The starting design is an 84-residue minibinder that sits against its target, a MerR family transcriptional regulator from Micrococcales, mainly through its third and fourth helices.

Target sequence: MRIGELADRTGASVRSLRYYEERGLIAAQRSSTGQRLFAEDSVQRVRLIRGLLSAGLGTEAISDVLPCLSEPATQTSELTRRLIQEHDRLVEEIRQRETMRCALQQIIDESPPLGATDIQ

Starting design: RRALRRLSRRELRALARFLSQAFERGADRAALQELAFESYEELFGDGSPEARRGFEAIDEVLDVMFDRGLRDPDDVERVIRELA

Modelled complex:
Amino acid sequence: MRIGELADRTGASVRSLRYYEERGLIAAQRSSTGQRLFAEDSVQRVRLIRGLLSAGLGTEAISDVLPCLSEPATQTSELTRRLIQEHDRLVEEIRQRETMRCALQQIIDESPPLGATDIQ
Amino acid sequence: RRALRRLSRRELRALARFLSQAFERGADRAALQELAFESYEELFGDGSPEARRGFEAIDEVLDVMFDRGLRDPDDVERVIRELA
Repeated sequence: MRIGELADRTGASVRSLRYYEERGLIAAQRSSTGQRLFAEDSVQRVRLIRGLLSAGLGTEAISDVLPCLSEPATQTSELTRRLIQEHDRLVEEIRQRETMRCALQQIIDESPPLGATDIQ
Repeated sequence: RRALRRLSRRELRALARFLSQAFERGADRAALQELAFESYEELFGDGSPEARRGFEAIDEVLDVMFDRGLRDPDDVERVIRELA
């Protein structure tokens, strides 16, 4: 697929996809006319890259992790520790968001029904 | 570090402004990167040499910020100064 389709299917911008390719996180093959073509598995790879970025990993750390996900024997202890740290941070963030959601739900449950108040 | 040292004074000011603005939104790292990339490219031109250098510098600053647990917009300029 061309980079525009990859962007549409992953929600990444074309500029970010070009950056990922320049950093070696994704790879394009060349068509007979020299156009960049991405394999179908590039969609899941970009989604994984974006998930790891959302978890706070940088492109260098992601570059280290991606081969290890395919071949666990190459995973270093330092990389494993970083992944655990980001996982634990996300667990705590989810807990805090759930606490906030529950508090809002309780306020809503104790509020007048919709249409009973003139609140905008 | 290396990319950030290649930026001009104008580029460094833009970097600081756009990253600070992105952090004010409280987005995750993926969103911060997208916002900063977009703003930087809009200023310096799509596909320009300045934009390409800026993307690497944005990534370098985000690495330091996240490694240190820094999320405050006010920390952005300090980190840029340390790396420059």

Helix 3 runs from the target's Leu53 and Gly56 toward its Ser16 and Arg15, while helix 4 lies over the target's Tyr19 and Thr59. Every structure and binding effect here is computed, not measured, however plausible it looks. Each step edits the best design so far, which we call the template.

## Step 1: Positions 28 and 30

The binder's Asp28 hydrogen-bonds to target Ser54, and its Ala30 rests on target Leu53. What should we expect from Asp28 to Glu with Ala30 to Lys?

Probably much weaker binding. No reliable pose emerges. A longer acid may overshoot the serine, or lysine may sit badly beside leucine; we cannot separate the two.

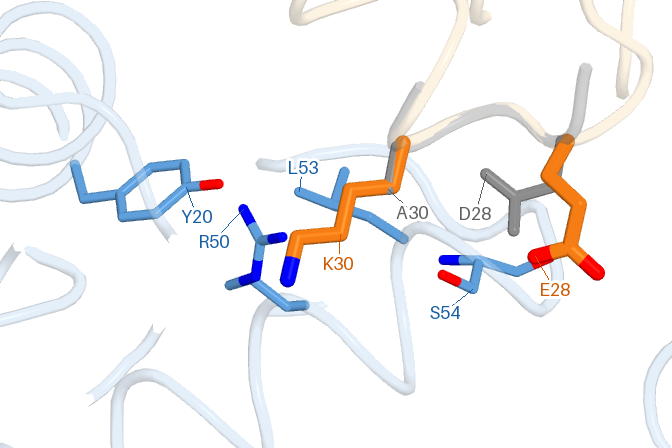
Asp28 to Glu and Ala30 to Lys overlaid near target Leu53 and Ser54, with old side chains gray, new ones orange and target residues blue. The close-ups each come from a single predicted structure, whose polar contacts are dashed; the description keeps to bonds found in a majority of the models.

## Step 2: Positions 34, 55 and 63

Glu34 hydrogen-bonds to target Ser13 and Ser16 and forms a salt bridge with target Arg50. Phe55 covers target Arg15 and Tyr19, and Asp63 lies near target Glu60. Do Glu34 to Asp, Phe55 to Leu and Asp63 to Ile enhance binding?

No, predicted binding drops. Asp34 keeps the salt bridge but stops hydrogen-bonding to target Ser13, Leu55 loses target Arg15, and Ile63 meets target Gly58. Shorter reach may outweigh the relief of charge repulsion.

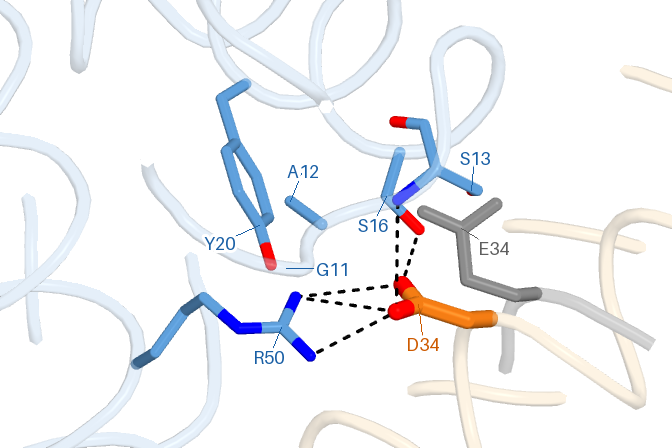
Glu34 to Asp, near target Ser13, Ser16 and Arg50.

## Step 3: Position 29

Arg29 lies across target Leu53, Gly56 and Leu57, hydrogen-bonding to the glycine's backbone. Does binding rise after Arg29 to Gln?

No, it falls sharply in the prediction, with no dependable pose. Glutamine can donate hydrogen bonds, but may be too short to span this surface.

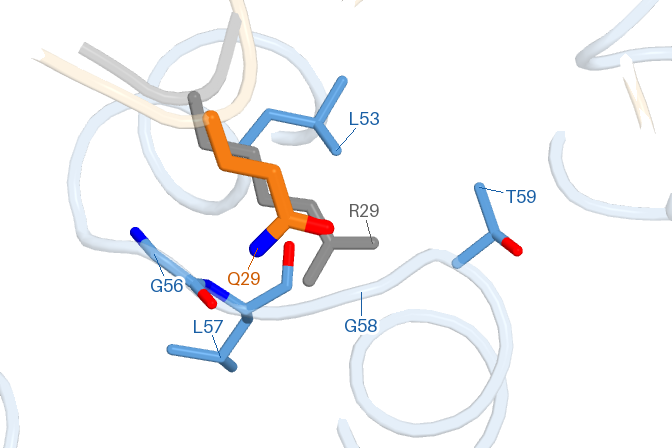
Arg29 to Gln, overlaid near target Leu53, Gly56 and Leu57.

## Step 4: Positions 29 and 33

Near Arg29, the binder's Gln33 grazes target Ser16, Tyr20 and Leu53. What is the likely outcome of Arg29 to Gln with Gln33 to Gly?

Probably greatly diminished binding, and the pose is again uncertain. Glycine tends to loosen helices, but the edit at 29 does comparable harm alone.

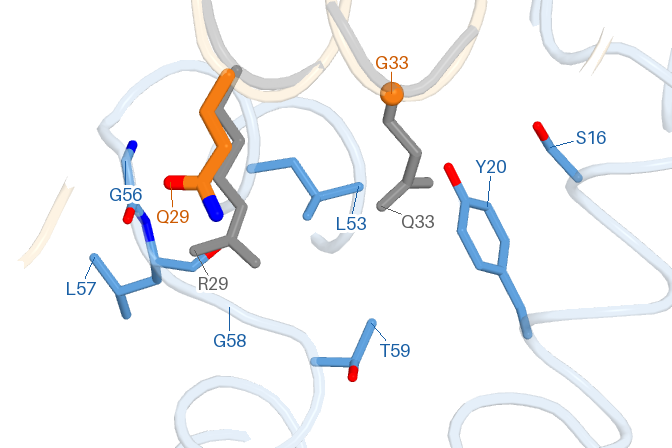
Arg29 to Gln and Gln33 to Gly, overlaid near target Tyr20, Leu53 and Gly56.

## Step 5: Position 29 again

Arg29 touches the target's Leu53 and Leu57, both hydrophobic. Does Arg29 to Ile enhance binding?

No, it greatly reduces predicted binding and leaves no trustworthy pose. With both a polar and a hydrophobic replacement faring poorly, the site seems to need arginine's length, its charged tip, or both.

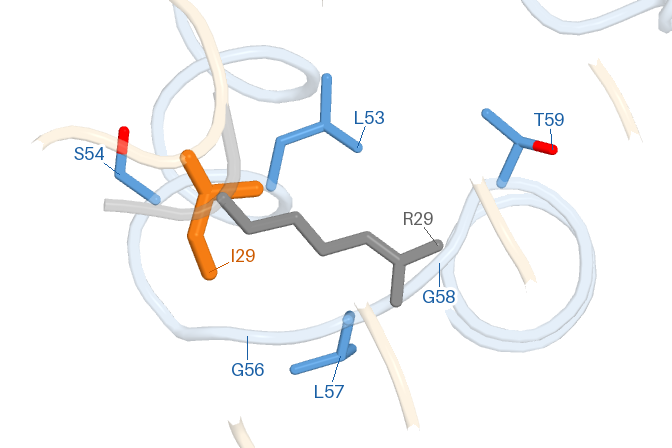
Arg29 to Ile, near target Leu53, Gly56 and Leu57.

## Step 6: Positions 30, 38 and 59

Ala30 touches target Leu53, Glu38 lies against target Arg15, and Asp59 hydrogen-bonds to target Tyr19 and Thr59. Does binding rise after Ala30 to Asp, Glu38 to Arg and Asp59 to Asn?

No, it is predicted to fall steeply, and the binder cannot be placed reliably. Each edit is suspect: a charge beside leucine, arginine facing arginine, and a weaker hydrogen-bond acceptor.

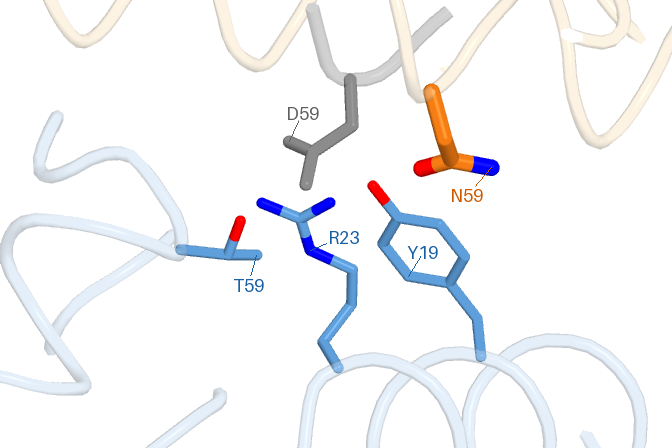
Asp59 to Asn, near target Tyr19, Arg23 and Thr59.

## Step 7: Position 26

Gly26, in the loop before helix 3, makes no lasting contact with the target. What should we expect from Gly26 to Ala?

Probably improved binding, so this becomes the template. Ala26 makes no lasting contact either, though the binder's Arg71 no longer crowds target Arg89. Alanine may stiffen the loop, but the contacts offer no clear explanation.

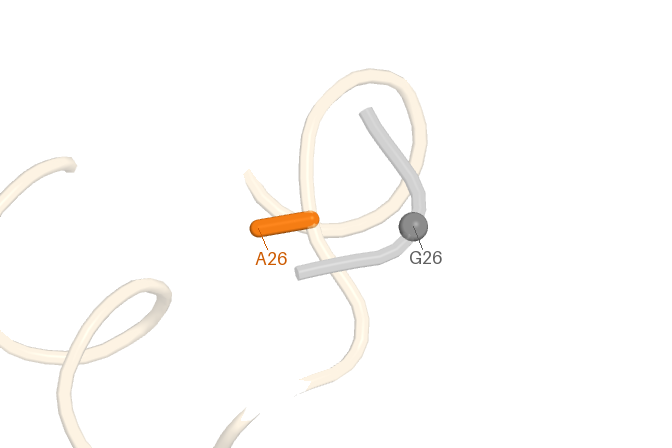
Gly26 to Ala, with the two binders superposed and no target residue close enough to draw.

## Step 8: Position 63

In this template, Asp63 only brushes target Gly58. Does Asp63 to Ala enhance binding?

No, it reduces predicted binding. Ala63 has no persistent contact, and Arg71 returns to the like-charged target Arg89. A small shift in pose is possible, but the local contacts explain little.

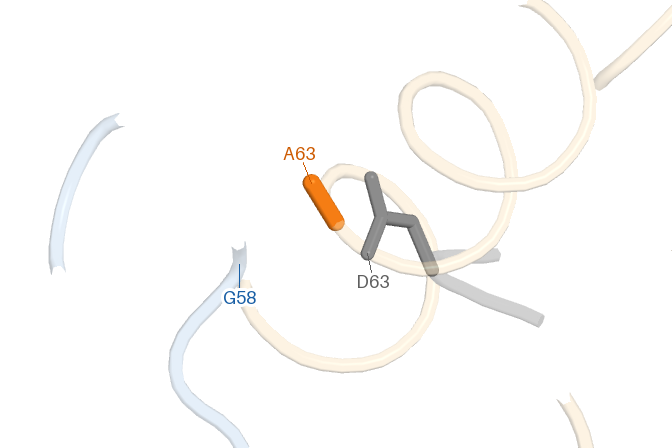
Asp63 to Ala, near target Gly58.

## Step 9: Position 34

Glu34 links the target's Ser13, Ser16 and Arg50. Does binding rise after Glu34 to Met?

No, modelled binding falls a long way, without a credible pose. Methionine has similar reach but no carboxylate, which suggests that the acid's hydrogen bonds and salt bridge anchor the helix.

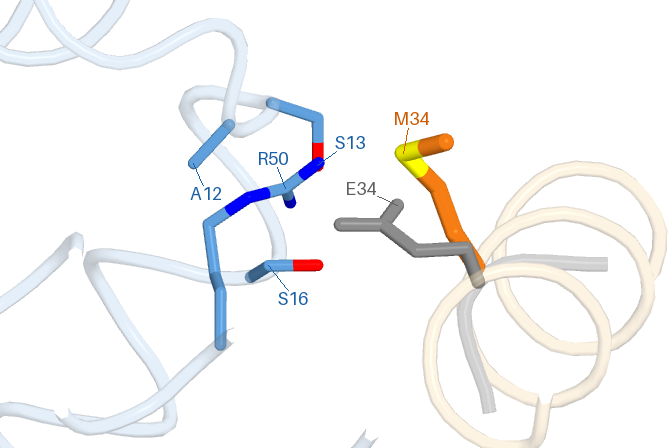
Glu34 to Met, near target Ser13, Ser16 and Arg50.

## Step 10: Positions 38, 41 and 71

Glu38 and Glu41 flank target Arg15, with Glu41 forming a salt bridge, while Arg71 skims target Glu93. What is the expected outcome of Glu38 to Gln, Glu41 to Tyr and Arg71 to Tyr?

Probably diminished binding. Gln38 and Tyr41 still touch target Arg15, but the salt bridge is gone. Tyr71 gains a hydrogen bond to target Glu93, apparently too little to repay the lost charge pairing.

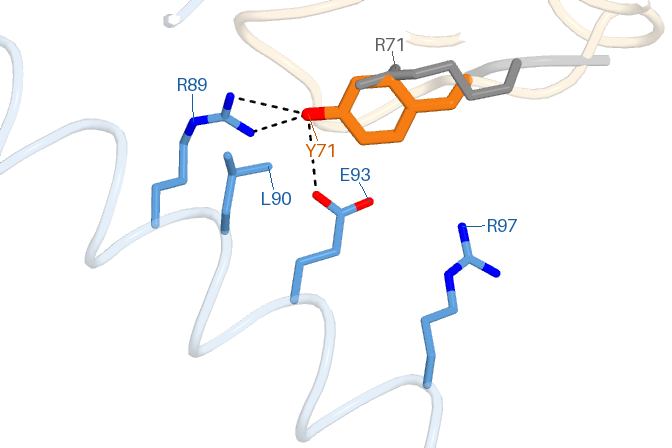
Arg71 to Tyr, near target Arg89, Glu93 and Arg97.

## Step 11: Positions 29, 30 and 37

Arg29 covers target Leu53, Gly56 and Leu57, Ala30 just reaches target Arg50, Leu53 and Ser54, and Phe37 rests on target Arg15 and Tyr19. Do Arg29 to Asn, Ala30 to Tyr and Phe37 to Val enhance binding?

No, predicted binding is far weaker and the pose unresolved. Losing Arg29 could account for this, so we learn little about the other two edits.

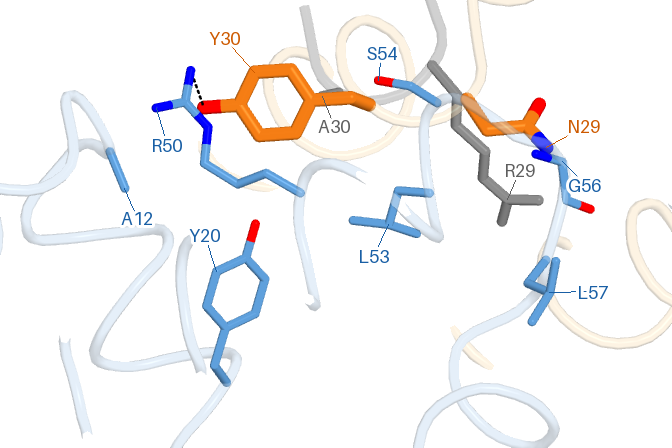
Arg29 to Asn and Ala30 to Tyr, near target Arg50, Leu53 and Gly56.

## Step 12: Position 28

Asp28 sits just before helix 3 and hydrogen-bonds to target Ser54. Does binding rise after Asp28 to Pro?

No, it drops heavily in the prediction. Pro28 still touches target Ser54 but loses the hydrogen bond. Aspartate often caps the start of a helix, so the binder's own shape may suffer too.

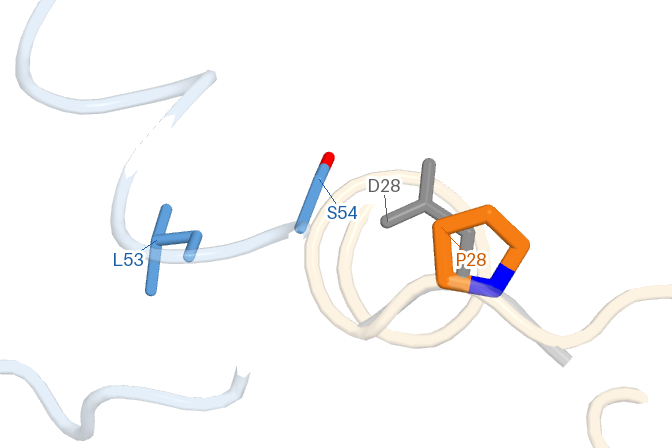
Asp28 to Pro, near target Leu53 and Ser54.

## Step 13: Positions 37, 38 and 55

Phe37 and Phe55 both lie on target Arg15 and Tyr19, and Glu38 adjoins that arginine. What should we expect from Phe37 to Trp, Glu38 to Arg and Phe55 to Trp?

Probably much weaker binding, with no settled pose. The larger rings may crowd the site, and Arg38 may repel target Arg15, as is also possible in step 6.

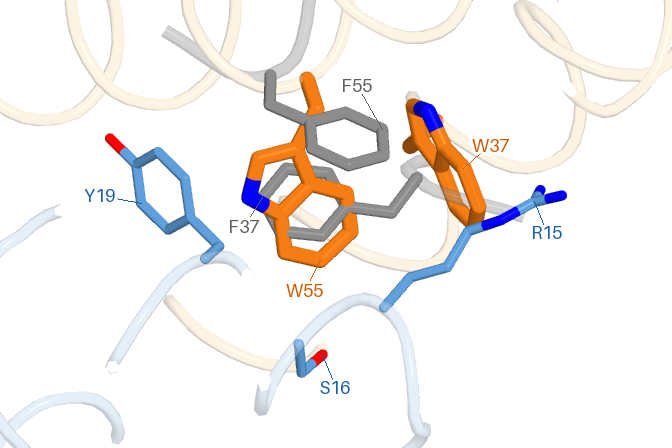
Phe37 to Trp and Phe55 to Trp, near target Arg15, Ser16 and Tyr19.

## Step 14: Positions 30 and 56

Ala30 lightly touches target Arg50, Leu53 and Ser54, while Glu56 grazes target Tyr19 and Arg23. Do Ala30 to Leu and Glu56 to Arg enhance binding?

Yes, predicted binding improves, and both edits enter the template. Leu30 nestles against the residues alanine hardly reached, while Arg56 brings a like charge near target Arg23. Some contacts lapse, including Asp28's hydrogen bond, so that bond alone may not explain step 12. Fuller packing at 30 is the plausible gain, though neither edit is tested alone.

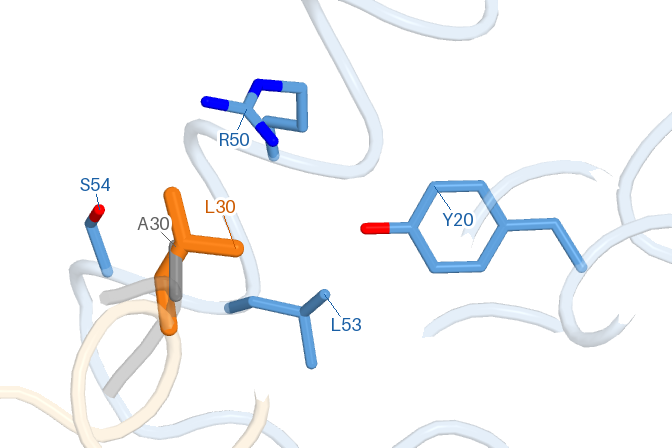
Ala30 to Leu, near target Arg50, Leu53 and Ser54.

## Step 15: Positions 33, 66 and 80

Gln33 skims target Tyr20 and Leu53, Phe66 lies on target Gly56, and Ile80 has no regular target contact. Does binding rise after Gln33 to Met, Phe66 to Tyr and Ile80 to Val?

Yes, it rises in the prediction, and all three are carried forward. Met33 packs against target Tyr19 and Leu53, Tyr66 stays on target Gly56, and Val80 remains out of contact. Hydrogen bonds return from Asp28 to target Ser54 and from Arg29 to target Gly56. Methionine's flexible, hydrophobic chain may fill a gap, but the credit belongs to the set.

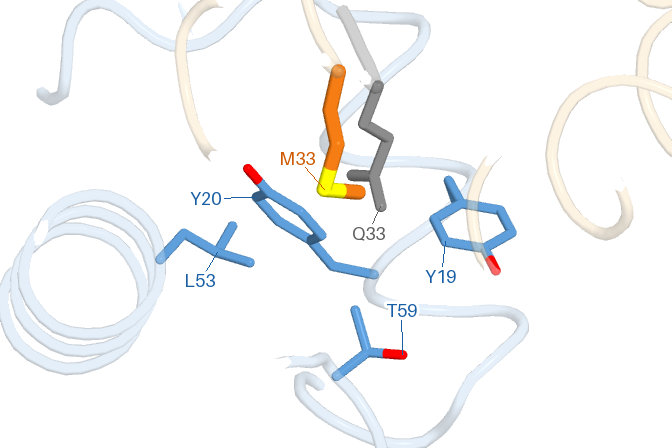
Gln33 to Met, near target Tyr19, Tyr20 and Leu53.

## Step 16: Position 59

Asp59 hydrogen-bonds to target Tyr19 and Thr59 and now also forms a salt bridge with target Arg23. What is the expected outcome of Asp59 to Gly?

Probably greatly diminished binding. Gly59 scarcely reaches target Tyr19, and the polar links vanish. The carboxylate appears to hold helix 4 against the target, and glycine may also weaken the helix.

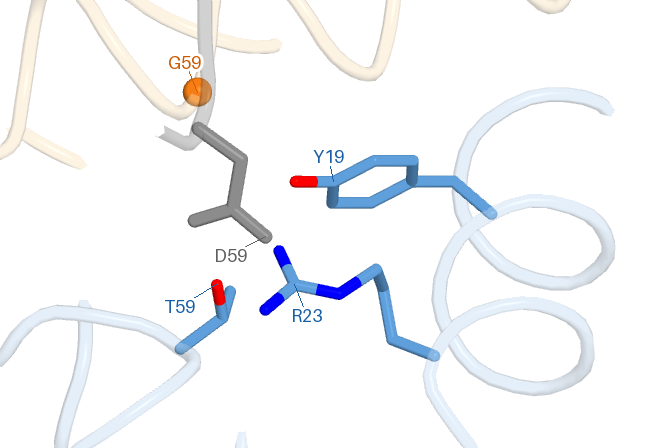
Asp59 to Gly, near target Tyr19, Arg23 and Thr59.

## Step 17: Positions 34, 41 and 66

Glu34 binds target Ser13, Ser16 and Arg50, Glu41 pairs with target Arg15, and Tyr66 covers target Gly56. Do Glu34 to Tyr, Glu41 to Asp and Tyr66 to Gln enhance binding?

No, computed binding is far weaker, and no convincing pose appears. Removing the acid at 34 may be enough, as in step 9, though the other edits could contribute.

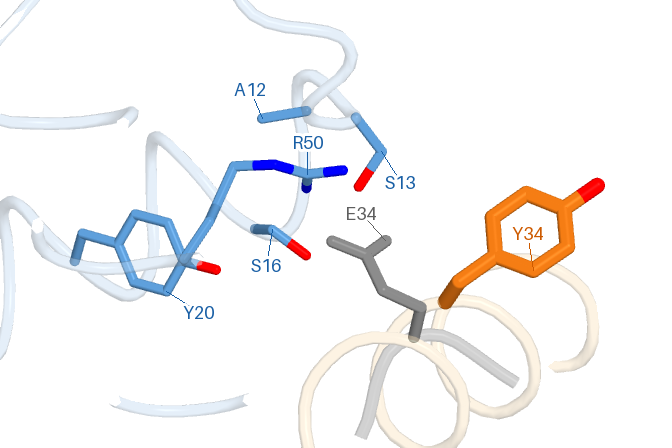
Glu34 to Tyr, overlaid near target Ser13, Ser16 and Arg50.

## What this target wants

The best design comes from step 15, with a confidently modelled interface and far better predicted binding than the start. It carries Gly26 to Ala, Ala30 to Leu, Gln33 to Met, Glu56 to Arg, Phe66 to Tyr and Ile80 to Val.

Final design: RRALRRLSRRELRALARFLSQAFERAADRLALMELAFESYEELFGDGSPEARRGFRAIDEVLDVMYDRGLRDPDDVERVVRELA

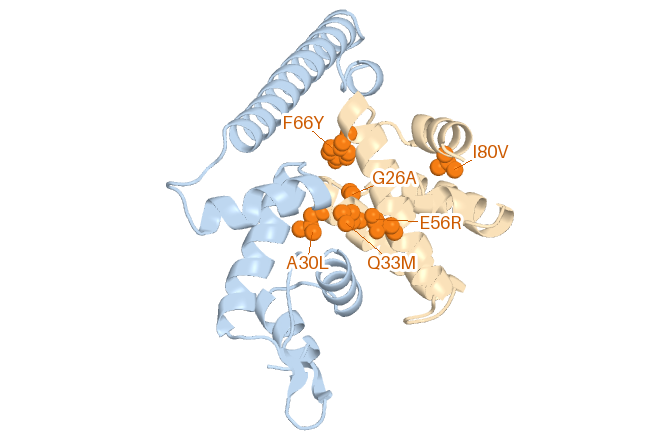
The final complex, target pale blue and binder pale orange, with side chains that differ from the start as orange spheres.

The predictions favor a binder that keeps Arg29 along the target's Gly56 and Leu57, Asp28 beside its Ser54, Glu34 among its Ser13, Ser16 and Arg50, and Asp59 among its Tyr19, Arg23 and Thr59. Single edits support each of these, and also favor Ala26 over glycine and Asp63 over alanine, for less clear reasons.

Combined edits suggest, less firmly, flexible hydrophobic side chains at 30 and 33 around target Leu53, phenylalanines at 37 and 55 against target Tyr19, glutamates at 38 and 41 facing target Arg15, and an aromatic ring at 66 over target Gly56.

Above all, the predictions argue against shortening Arg29, putting proline at 28, or removing the acid at 34 or 59. Charge at 30, arginine at 38 and tryptophan at 37 and 55 also look risky, though each appears only alongside other edits.